Antibody Fv variants against a HEPN domain protein

The target was a HEPN domain-containing protein from Thermoproteaceae: MAHRWYSRAGRFRALASEFLRRGFYPEACFFAQQSAEFYLKGKLIEVTGARLYTHSILQLLTVLYQTLGRELSEELVRCAKYLTEQYIGSRYPDARMLEYDKDDAEQCIKCMEMIFTNVF

The starting design was an antibody Fv: VH: EVQLVESGGGLVQPGGSLKLSCAASGFTDDNHADNWVRQAPGKGLEWVARILDKENNYDTYYADSVKDRFTISRDDSKNTAYLQMNNLKTEDTAVYYCARLEIENFIVVLYWGQGTLVTVSS VL: QTVVTQEPSLTVSPGGTVTLTCGSSTGAVGGLLAINWVQQKPGQAPRGLIGSTSGRLSGTPARFSGSLLGGKAALTLSGVQPEDEAEYYCLLITAGSMVFGGGTKLTVL

Co-folded model of the target and the binder:
Amino acid sequence: MAHRWYSRAGRFRALASEFLRRGFYPEACFFAQQSAEFYLKGKLIEVTGARLYTHSILQLLTVLYQTLGRELSEELVRCAKYLTEQYIGSRYPDARMLEYDKDDAEQCIKCMEMIFTNVF
Amino acid sequence: EVQLVESGGGLVQPGGSLKLSCAASGFTDDNHADNWVRQAPGKGLEWVARILDKENNYDTYYADSVKDRFTISRDDSKNTAYLQMNNLKTEDTAVYYCARLEIENFIVVLYWGQGTLVTVSS
Amino acid sequence: QTVVTQEPSLTVSPGGTVTLTCGSSTGAVGGLLAINWVQQKPGQAPRGLIGSTSGRLSGTPARFSGSLLGGKAALTLSGVQPEDEAEYYCLLITAGSMVFGGGTKLTVL
């Protein structure tokens, strides 16, 4: 069951990294957010058998960690908040005041990798 | 107010069949997982089956003791879950509860019905 | 294959404190498993008490608390009341299964 979510998460992870390398910074952030979302939804189904309808990385992490009886680190919370913002900000050209740059995309990839490394 | 009501229990001979229903009311969405849990007389709780939501292709899971004999299904238009029980055995005698698994306020919640009695006896 | 182990019975005086535990045959609970606690009084349907390890469900008295202790799940009752006499099940939820413990019969006397 959860393998379908993990397969899509892995594909999005690879795309996010490729978009960073090619200089497509909004797309790198969008796929980084989508990758984390699908990965966490797979984890939530594995742990609970239920799904939470949201695009918020922070909400998914909060439910998962409360369920597992674990504490979220400040760094993981910051990454979750940042990635959550990318769902809207990276999809619509005028959703942000500032254009996405390389530093933004690198932060998106860093946060995505933080999710994969720290959330089993 | 949320509520789960089981029906369809009764007396059946070994080898027979029954179909249980779990009608839900007061729930606002379809993103839940439905479960059947049974309790033999004087015994503890035993999980029987689970069906997931539409986004998870209504995937089903069964306890080994009922695999290939029981089929769980759901009809979201009627907000009802079902348990088709075939080739019933005396050890299937139990009160059958439906239990709906949801996430509410960041907490996994399991809602319970009142149960329906299935007696398998010659 | 996973077996969930609970104390078969425990006794506590009114106003006392008791801790029920929930262990798994496959190792430490928590971390990868959703832990719920369920109360069942004689002749009644089960009633959820605690979800997601420590979250009190609506209607659960504040004297009930859930936690993780030493690789086990724990349900602690502080200031036990006579109406808390019941059977308590812990429940481990996984992707494709639910595993109930054998239940702890709590006697209040």
């Amino acid at each position: 069951m959860a393998h379908r979510w993990y397969s899509r998460a892995g594909r999005f992870r690879a795309l996010a990294s490729e978009f960073l390398r090619r200089g497509f910074y909004p797309e790198a952030c969008f796929f980084a957010q989508q990758s984390a979302e699908f990965y966490l939804k797979g984890k939530l189904i594995e742990v609970t058998g239920a799904r939470l309808y949201t695009h918020s990385i922070l909400q998914l992490l909060t439910v998962l960690y409360q369920t597992l009886g674990r504490e979220l680190s400040e760094e993981l919370v910051r990454c979750a908040k940042y990635l959550t913002e990318q769902y809207i900000g990276s999809r619509y050209p005028d959703a942000r005041m500032l254009e996405y740059d390389k530093d933004d995309a690198e932060q998106c990839i860093k946060c995505m990798e933080m999710i994969f490394t720290n959330v089993f | 107010e949320v509520q789960l009501v089981e029906s369809g229990g009764g007396l059946v001979q070994p080898g027979g069949s029954l179909k249980l229903s779990c009608a839900a009311s007061g729930f606002t969405d379809d993103n839940h997982a439905d479960n059947w849990v049974r309790q033999a007389p004087g015994k503890g709780l035993e999980w029987v089956a689970r069906i997931l939501d539409k986004e998870n292709n209504y995937d089903t899971y069964y306890a080994d003791s009922v695999k290939d004999r029981f089929t769980i299904s759901r009809d979201d238009s009627k907000n009802t879950a079902y348990l088709q029980m075939n080739n019933l055995k005396t050890e299937d005698t139990a009160v059958y509860y439906c239990a709906r698994l949801e996430i509410e306020n960041f907490i996994v919640v399991l809602y319970w019905g009142q149960g329906t009695l299935v007696t398998v006896s010659s | 294959q996973t077996v969930v182990t609970q104390e078969p019975s425990l006794t506590v005086s009114p106003g006392g404190t008791v801790t029920l535990t929930c262990g798994s045959s496959t190792g430490a609970v928590g971390g990868l498993l959703a832990i719920n606690w369920v109360q069942q009084k004689p002749g009644q349907a089960p009633r959820g008490l605690i979800g997601s390890t420590s979250g009190r469900l609506s209607g659960t008295p504040a004297r009930f608390s859930g936690s993780l202790l030493g690789g086990k799940a724990a349900l602690t009752l502080s200031g036990v009341q006579p109406e808390d006499e019941a059977e308590y099940y812990c429940l481990l939820i996984t992707a494709g299964s639910m595993v109930f413990g054998g239940g702890t019969k709590l006697t209040v006397l």

Residues are numbered sequentially along each chain, and the antibody's are marked heavy or light. All structures and outcomes were predictions, with no experiment behind them.

In the starting model, heavy I103, F106 and V108 of CDR-H3 covered a largely nonpolar patch that included target L44, T48, L52 and V63. Heavy D53 and E55 of CDR-H2 formed salt bridges with target R51. The light chain's CDR-L1 and CDR-L2 met the helix end at target Q66 to G69, while CDR-L3 lay against target E46 and T48. This design was the first reference.

The first design combined heavy D53Y and light S52Q. The aspartate had paired with target R51, and the serine had hydrogen-bonded to target T67 and, through its backbone, Q66. With both edits in place, the binder was predicted to fall far short of the reference. It could not be placed reliably on the target. A lost charge pair or crowding by glutamine could have been responsible, but the edits were not separated.

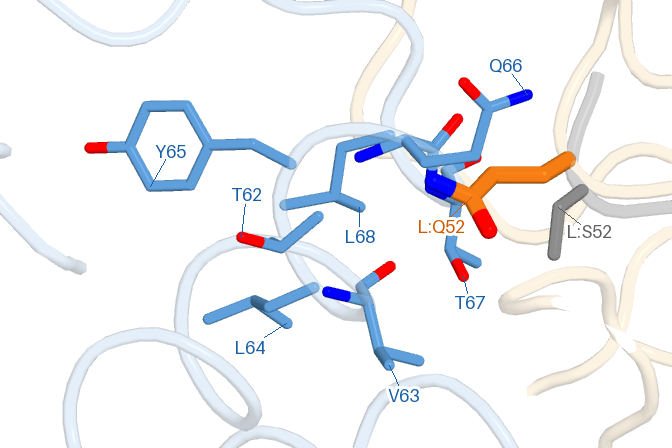
Light S52Q laid onto the reference pose near target Q66 and T67, with the old side chain gray, the new one orange and target residues blue. Only one of the repeated predictions is pictured each time, with dashes for its possible hydrogen bonds; some don't hold up in repeat predictions, and the text doesn't count them.

Light G30Y replaced a CDR-L1 glycine that had only grazed target L68. Introducing it lowered predicted affinity and left the binding geometry uncertain. The loop may have needed glycine's flexibility, or lacked room for a ring.

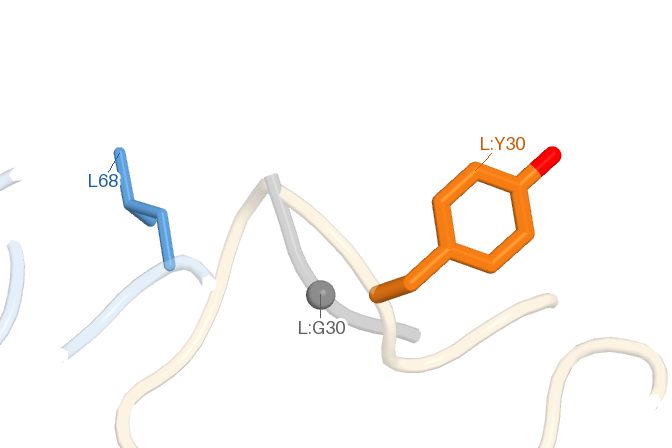
Light G30Y beside target L68.

Light L33Y, in the same loop, changed a leucine in faint contact with target T67 and L68. According to the prediction, it made the binder better at holding the target, and this design became the reference. The tyrosine touched the same residues just as lightly, while heavy N31 gained packing against target R51 and a hydrogen bond to its backbone. Local contacts did not explain the gain, though the Fv may have settled differently.

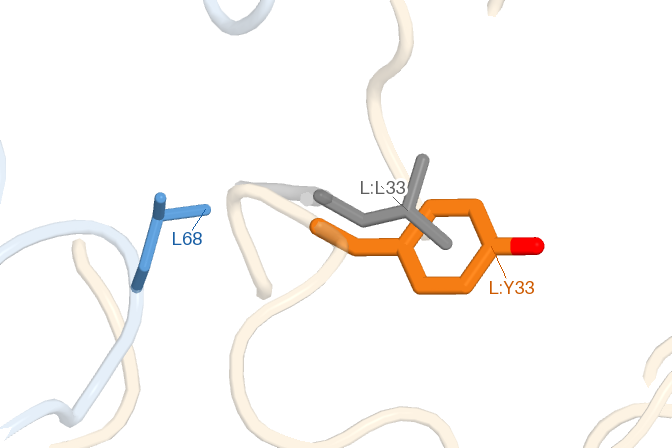
Light L33Y beside target L68.

Light S52H replaced the CDR-L2 serine bonded to target Q66 and T67. Its computed effect was a large drop in affinity. No dependable pose emerged, suggesting that an imidazole ring did not fit where the small serine had approached the helix.

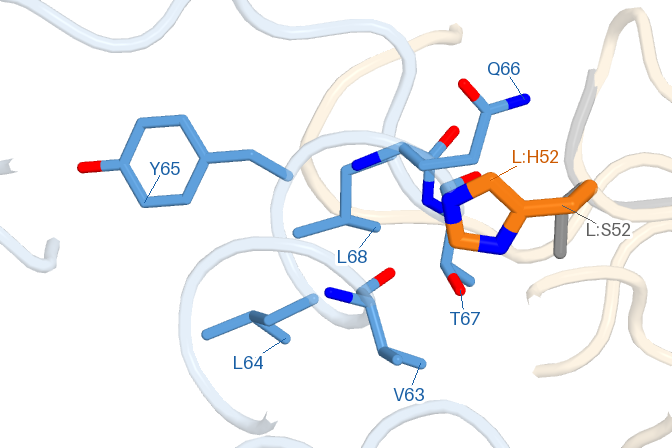
Light S52H laid onto the reference pose along target V63 to L68.

Heavy N57W was paired with light I35T. The CDR-H2 asparagine had rested against target R4, and the CDR-L1 isoleucine had brushed target T67. With these edits, the binder roughly matched the reference in the prediction, and neither was kept. Both new residues made the same contacts as the old. Tryptophan can stack against arginine, but the pair showed no net benefit.

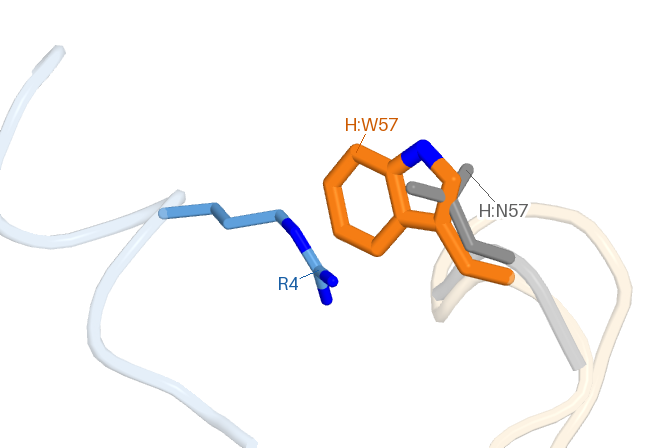
Heavy N57W beside target R4.

Light L32W came with light S52H. The CDR-L1 leucine had lain at the edge of target L68, and the serine had held target Q66 and T67. Introducing the pair sharply lowered predicted affinity. The binder's position was unresolved. Histidine alone had done similar damage, so the tryptophan's part could not be judged.

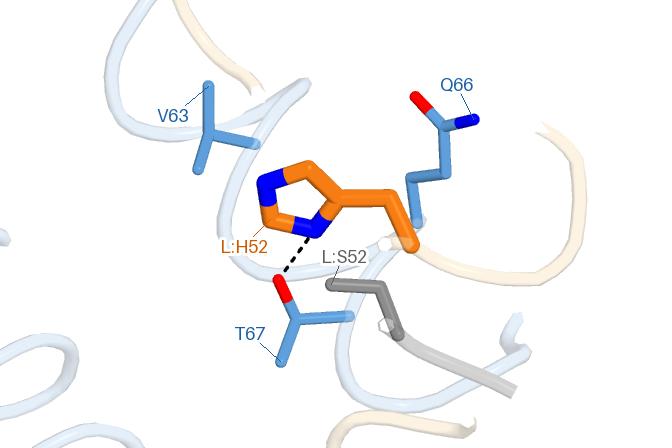
Light S52H near target V63, Q66 and T67.

Light A95G removed the methyl group of a CDR-L3 alanine that had pressed against target E46 and shared a backbone hydrogen bond with it. In the prediction, the binder became far better at holding the target, and the edit joined light L33Y in the reference. Glycine kept the backbone bond, and heavy R50 gained a hydrogen bond to the backbone of target T48. Meanwhile, light S52, T53 and S54 lost hydrogen bonds to target Q66 or T67. Removing the methyl may have allowed a closer fit around target T48 that outweighed those losses.

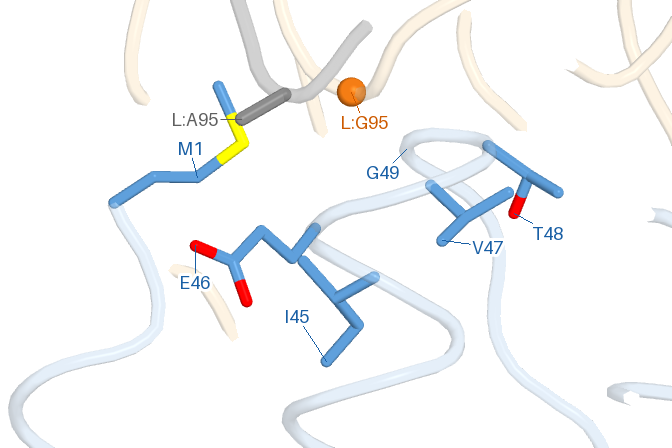
Light A95G with target M1 and I45 to G49.

Light L32K put a charge where leucine had skimmed target L68 and R70. This left computed affinity about unchanged, and the reference stood. The lysine retained only a glancing contact with target L68, and its charge could probably stay in solvent.

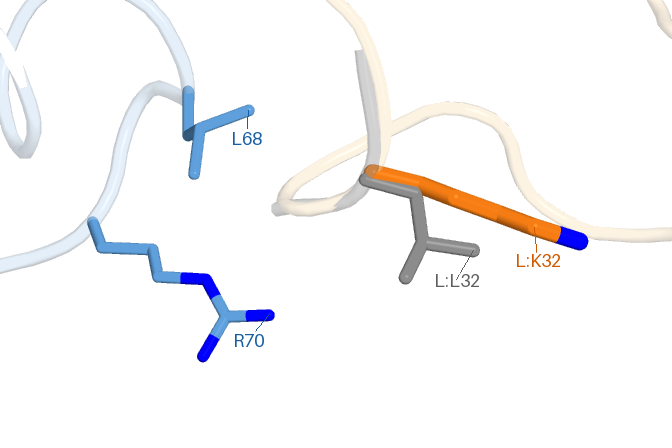
Light L32K near target L68 and R70.

Heavy D30N neutralized a CDR-H1 aspartate that had hydrogen-bonded to target Y53. With it in place, the binder was predicted to match the reference, which was retained. The asparagine made no lasting target contact, so the bond had probably been worth little, as is common when water can substitute.

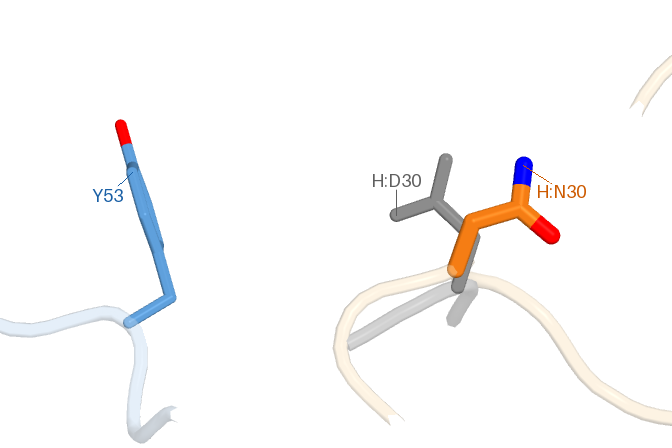
Heavy D30N near target Y53.

Heavy D29G removed the neighboring side chain, which had leaned on target Y53. Introducing it kept predicted affinity about level, and it was not carried forward. Glycine scarcely reached the tyrosine, again suggesting that this edge of the site contributed little.

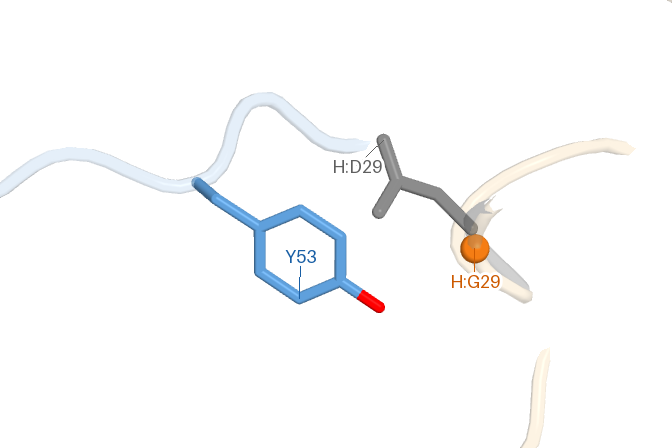
Heavy D29G near target Y53.

Heavy I103L altered the CDR-H3 residue nestled among target L44, A50, L52 and V63. According to the prediction, the binder was no better or worse at holding the target, so isoleucine stayed. Leucine kept those contacts and added target T48. The patch apparently accepted either branching pattern in a hydrophobic side chain of this size.

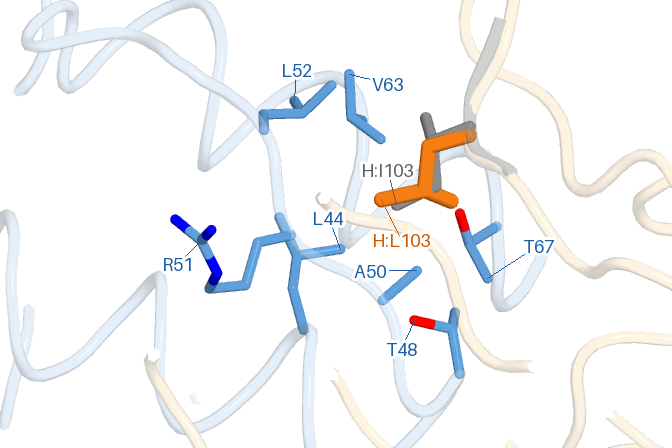
Heavy I103L among target L44, T48, A50, L52 and V63.

Light Y33R exchanged the tyrosine lying loosely beside target T67 and L68. The modelled result was lower affinity, and tyrosine was retained. Arginine grazed those residues and target V47. Light L32 now met target V47 and F120, and heavy I107 met target Q66, but light G31 lost its backbone hydrogen bonds to target L68 and R70. CDR-L1 seemed to have shifted, trading those bonds for less useful packing.

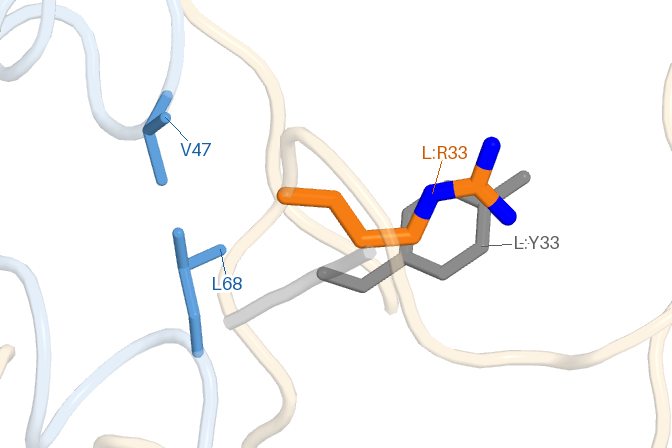
Light Y33R near target V47 and L68.

Light L32F was combined with light S52L. The leucine had made marginal contact with target L68 and R70, while the serine had sat against target T67 with its backbone bonded to Q66. Carrying both edits, the binder was predicted to underperform the reference by a wide margin. There was no trustworthy pose to inspect. Crowding at light position 52 would fit the other designs that enlarged it, though the phenylalanine could also have contributed.

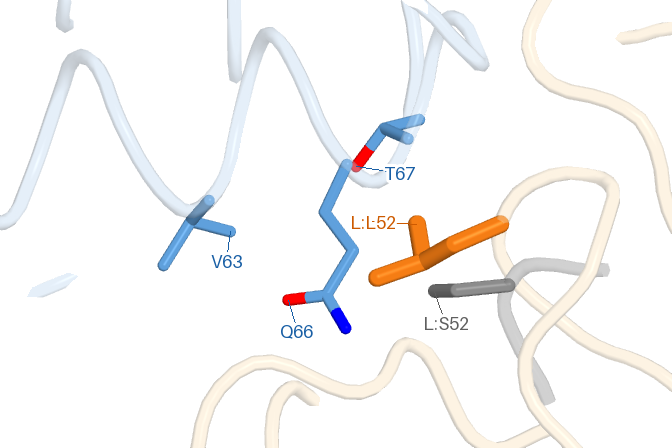
Light S52L near target V63, Q66 and T67.

Heavy N57E and light T53I changed CDR-H2 and CDR-L2 residues that had only just reached target R4 and T67, respectively. Introducing them raised predicted affinity, and both entered the reference. The glutamate lay against target R4 in a salt bridge, and the isoleucine packed against target L68. Light S52 and S54 also recovered hydrogen bonds to target T67 and Q66. Charge pairing and nonpolar contact were both plausible causes, and neither edit was tried alone.

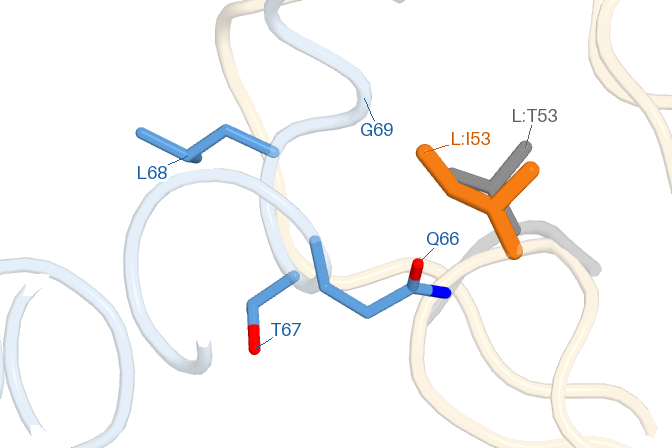
Light T53I beside target Q66 to G69.

Light G95A restored the methyl where glycine had held target E46 through the backbone alone. According to the prediction, it made the binder worse at holding the target, and glycine stayed. Alanine kept the bond and touched target M1 and E46, and light I93 met target T48, but heavy R50 lost its bond to the T48 backbone. That bond had come and gone with glycine, which suggested it mattered more than the added packing.

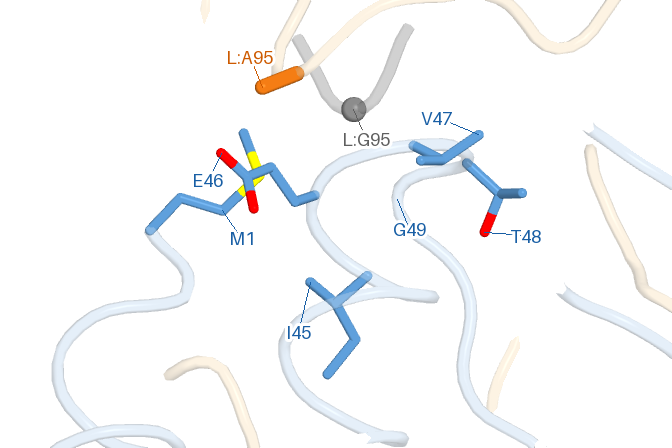
Light G95A with target M1 and I45 to G49.

The best design carried heavy N57E with light L33Y, T53I and A95G. It ranked far above the start, with a confidently predicted interface.

Its sequence was: VH: EVQLVESGGGLVQPGGSLKLSCAASGFTDDNHADNWVRQAPGKGLEWVARILDKENEYDTYYADSVKDRFTISRDDSKNTAYLQMNNLKTEDTAVYYCARLEIENFIVVLYWGQGTLVTVSS VL: QTVVTQEPSLTVSPGGTVTLTCGSSTGAVGGLYAINWVQQKPGQAPRGLIGSISGRLSGTPARFSGSLLGGKAALTLSGVQPEDEAEYYCLLITGGSMVFGGGTKLTVL

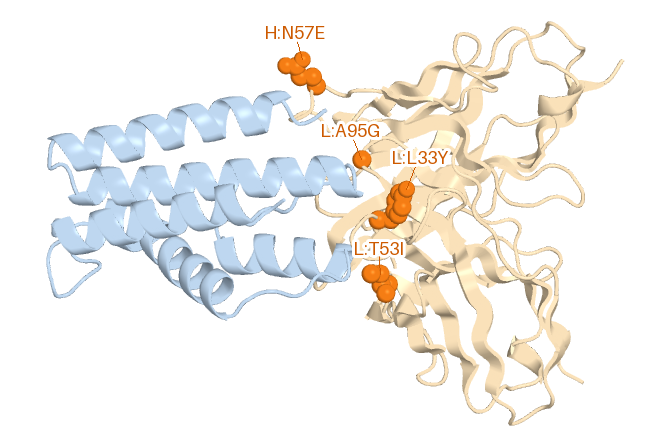
The final complex, with the target pale blue, the binder pale orange and side chains that differ from the start as orange spheres.

Overall, the predictions favored a binder with a nonpolar center and acidic partners for the target's arginines. Heavy I103, for which leucine served about equally, covered the patch around target L44 and L52, flanked by heavy F106 and V108, which were never varied. Heavy D53 and E55 faced target R51. Heavy E57 at target R4 and hydrophobic light I53 at target L68 were favored as a pair. The side chains at heavy positions 29 and 30 appeared to matter little, and light position 32 accepted lysine.

On the light chain, the predictions favored small residues where backbone approached the target: glycine at 95 beside target E46, and serine at 52 beside target Q66 and T67. They also preferred tyrosine at light position 33 to leucine or arginine. The changes to avoid were added bulk at light positions 30, 52 and 95, and extra packing gained at the expense of the backbone-mediated hydrogen bonds made by light G31 and heavy R50.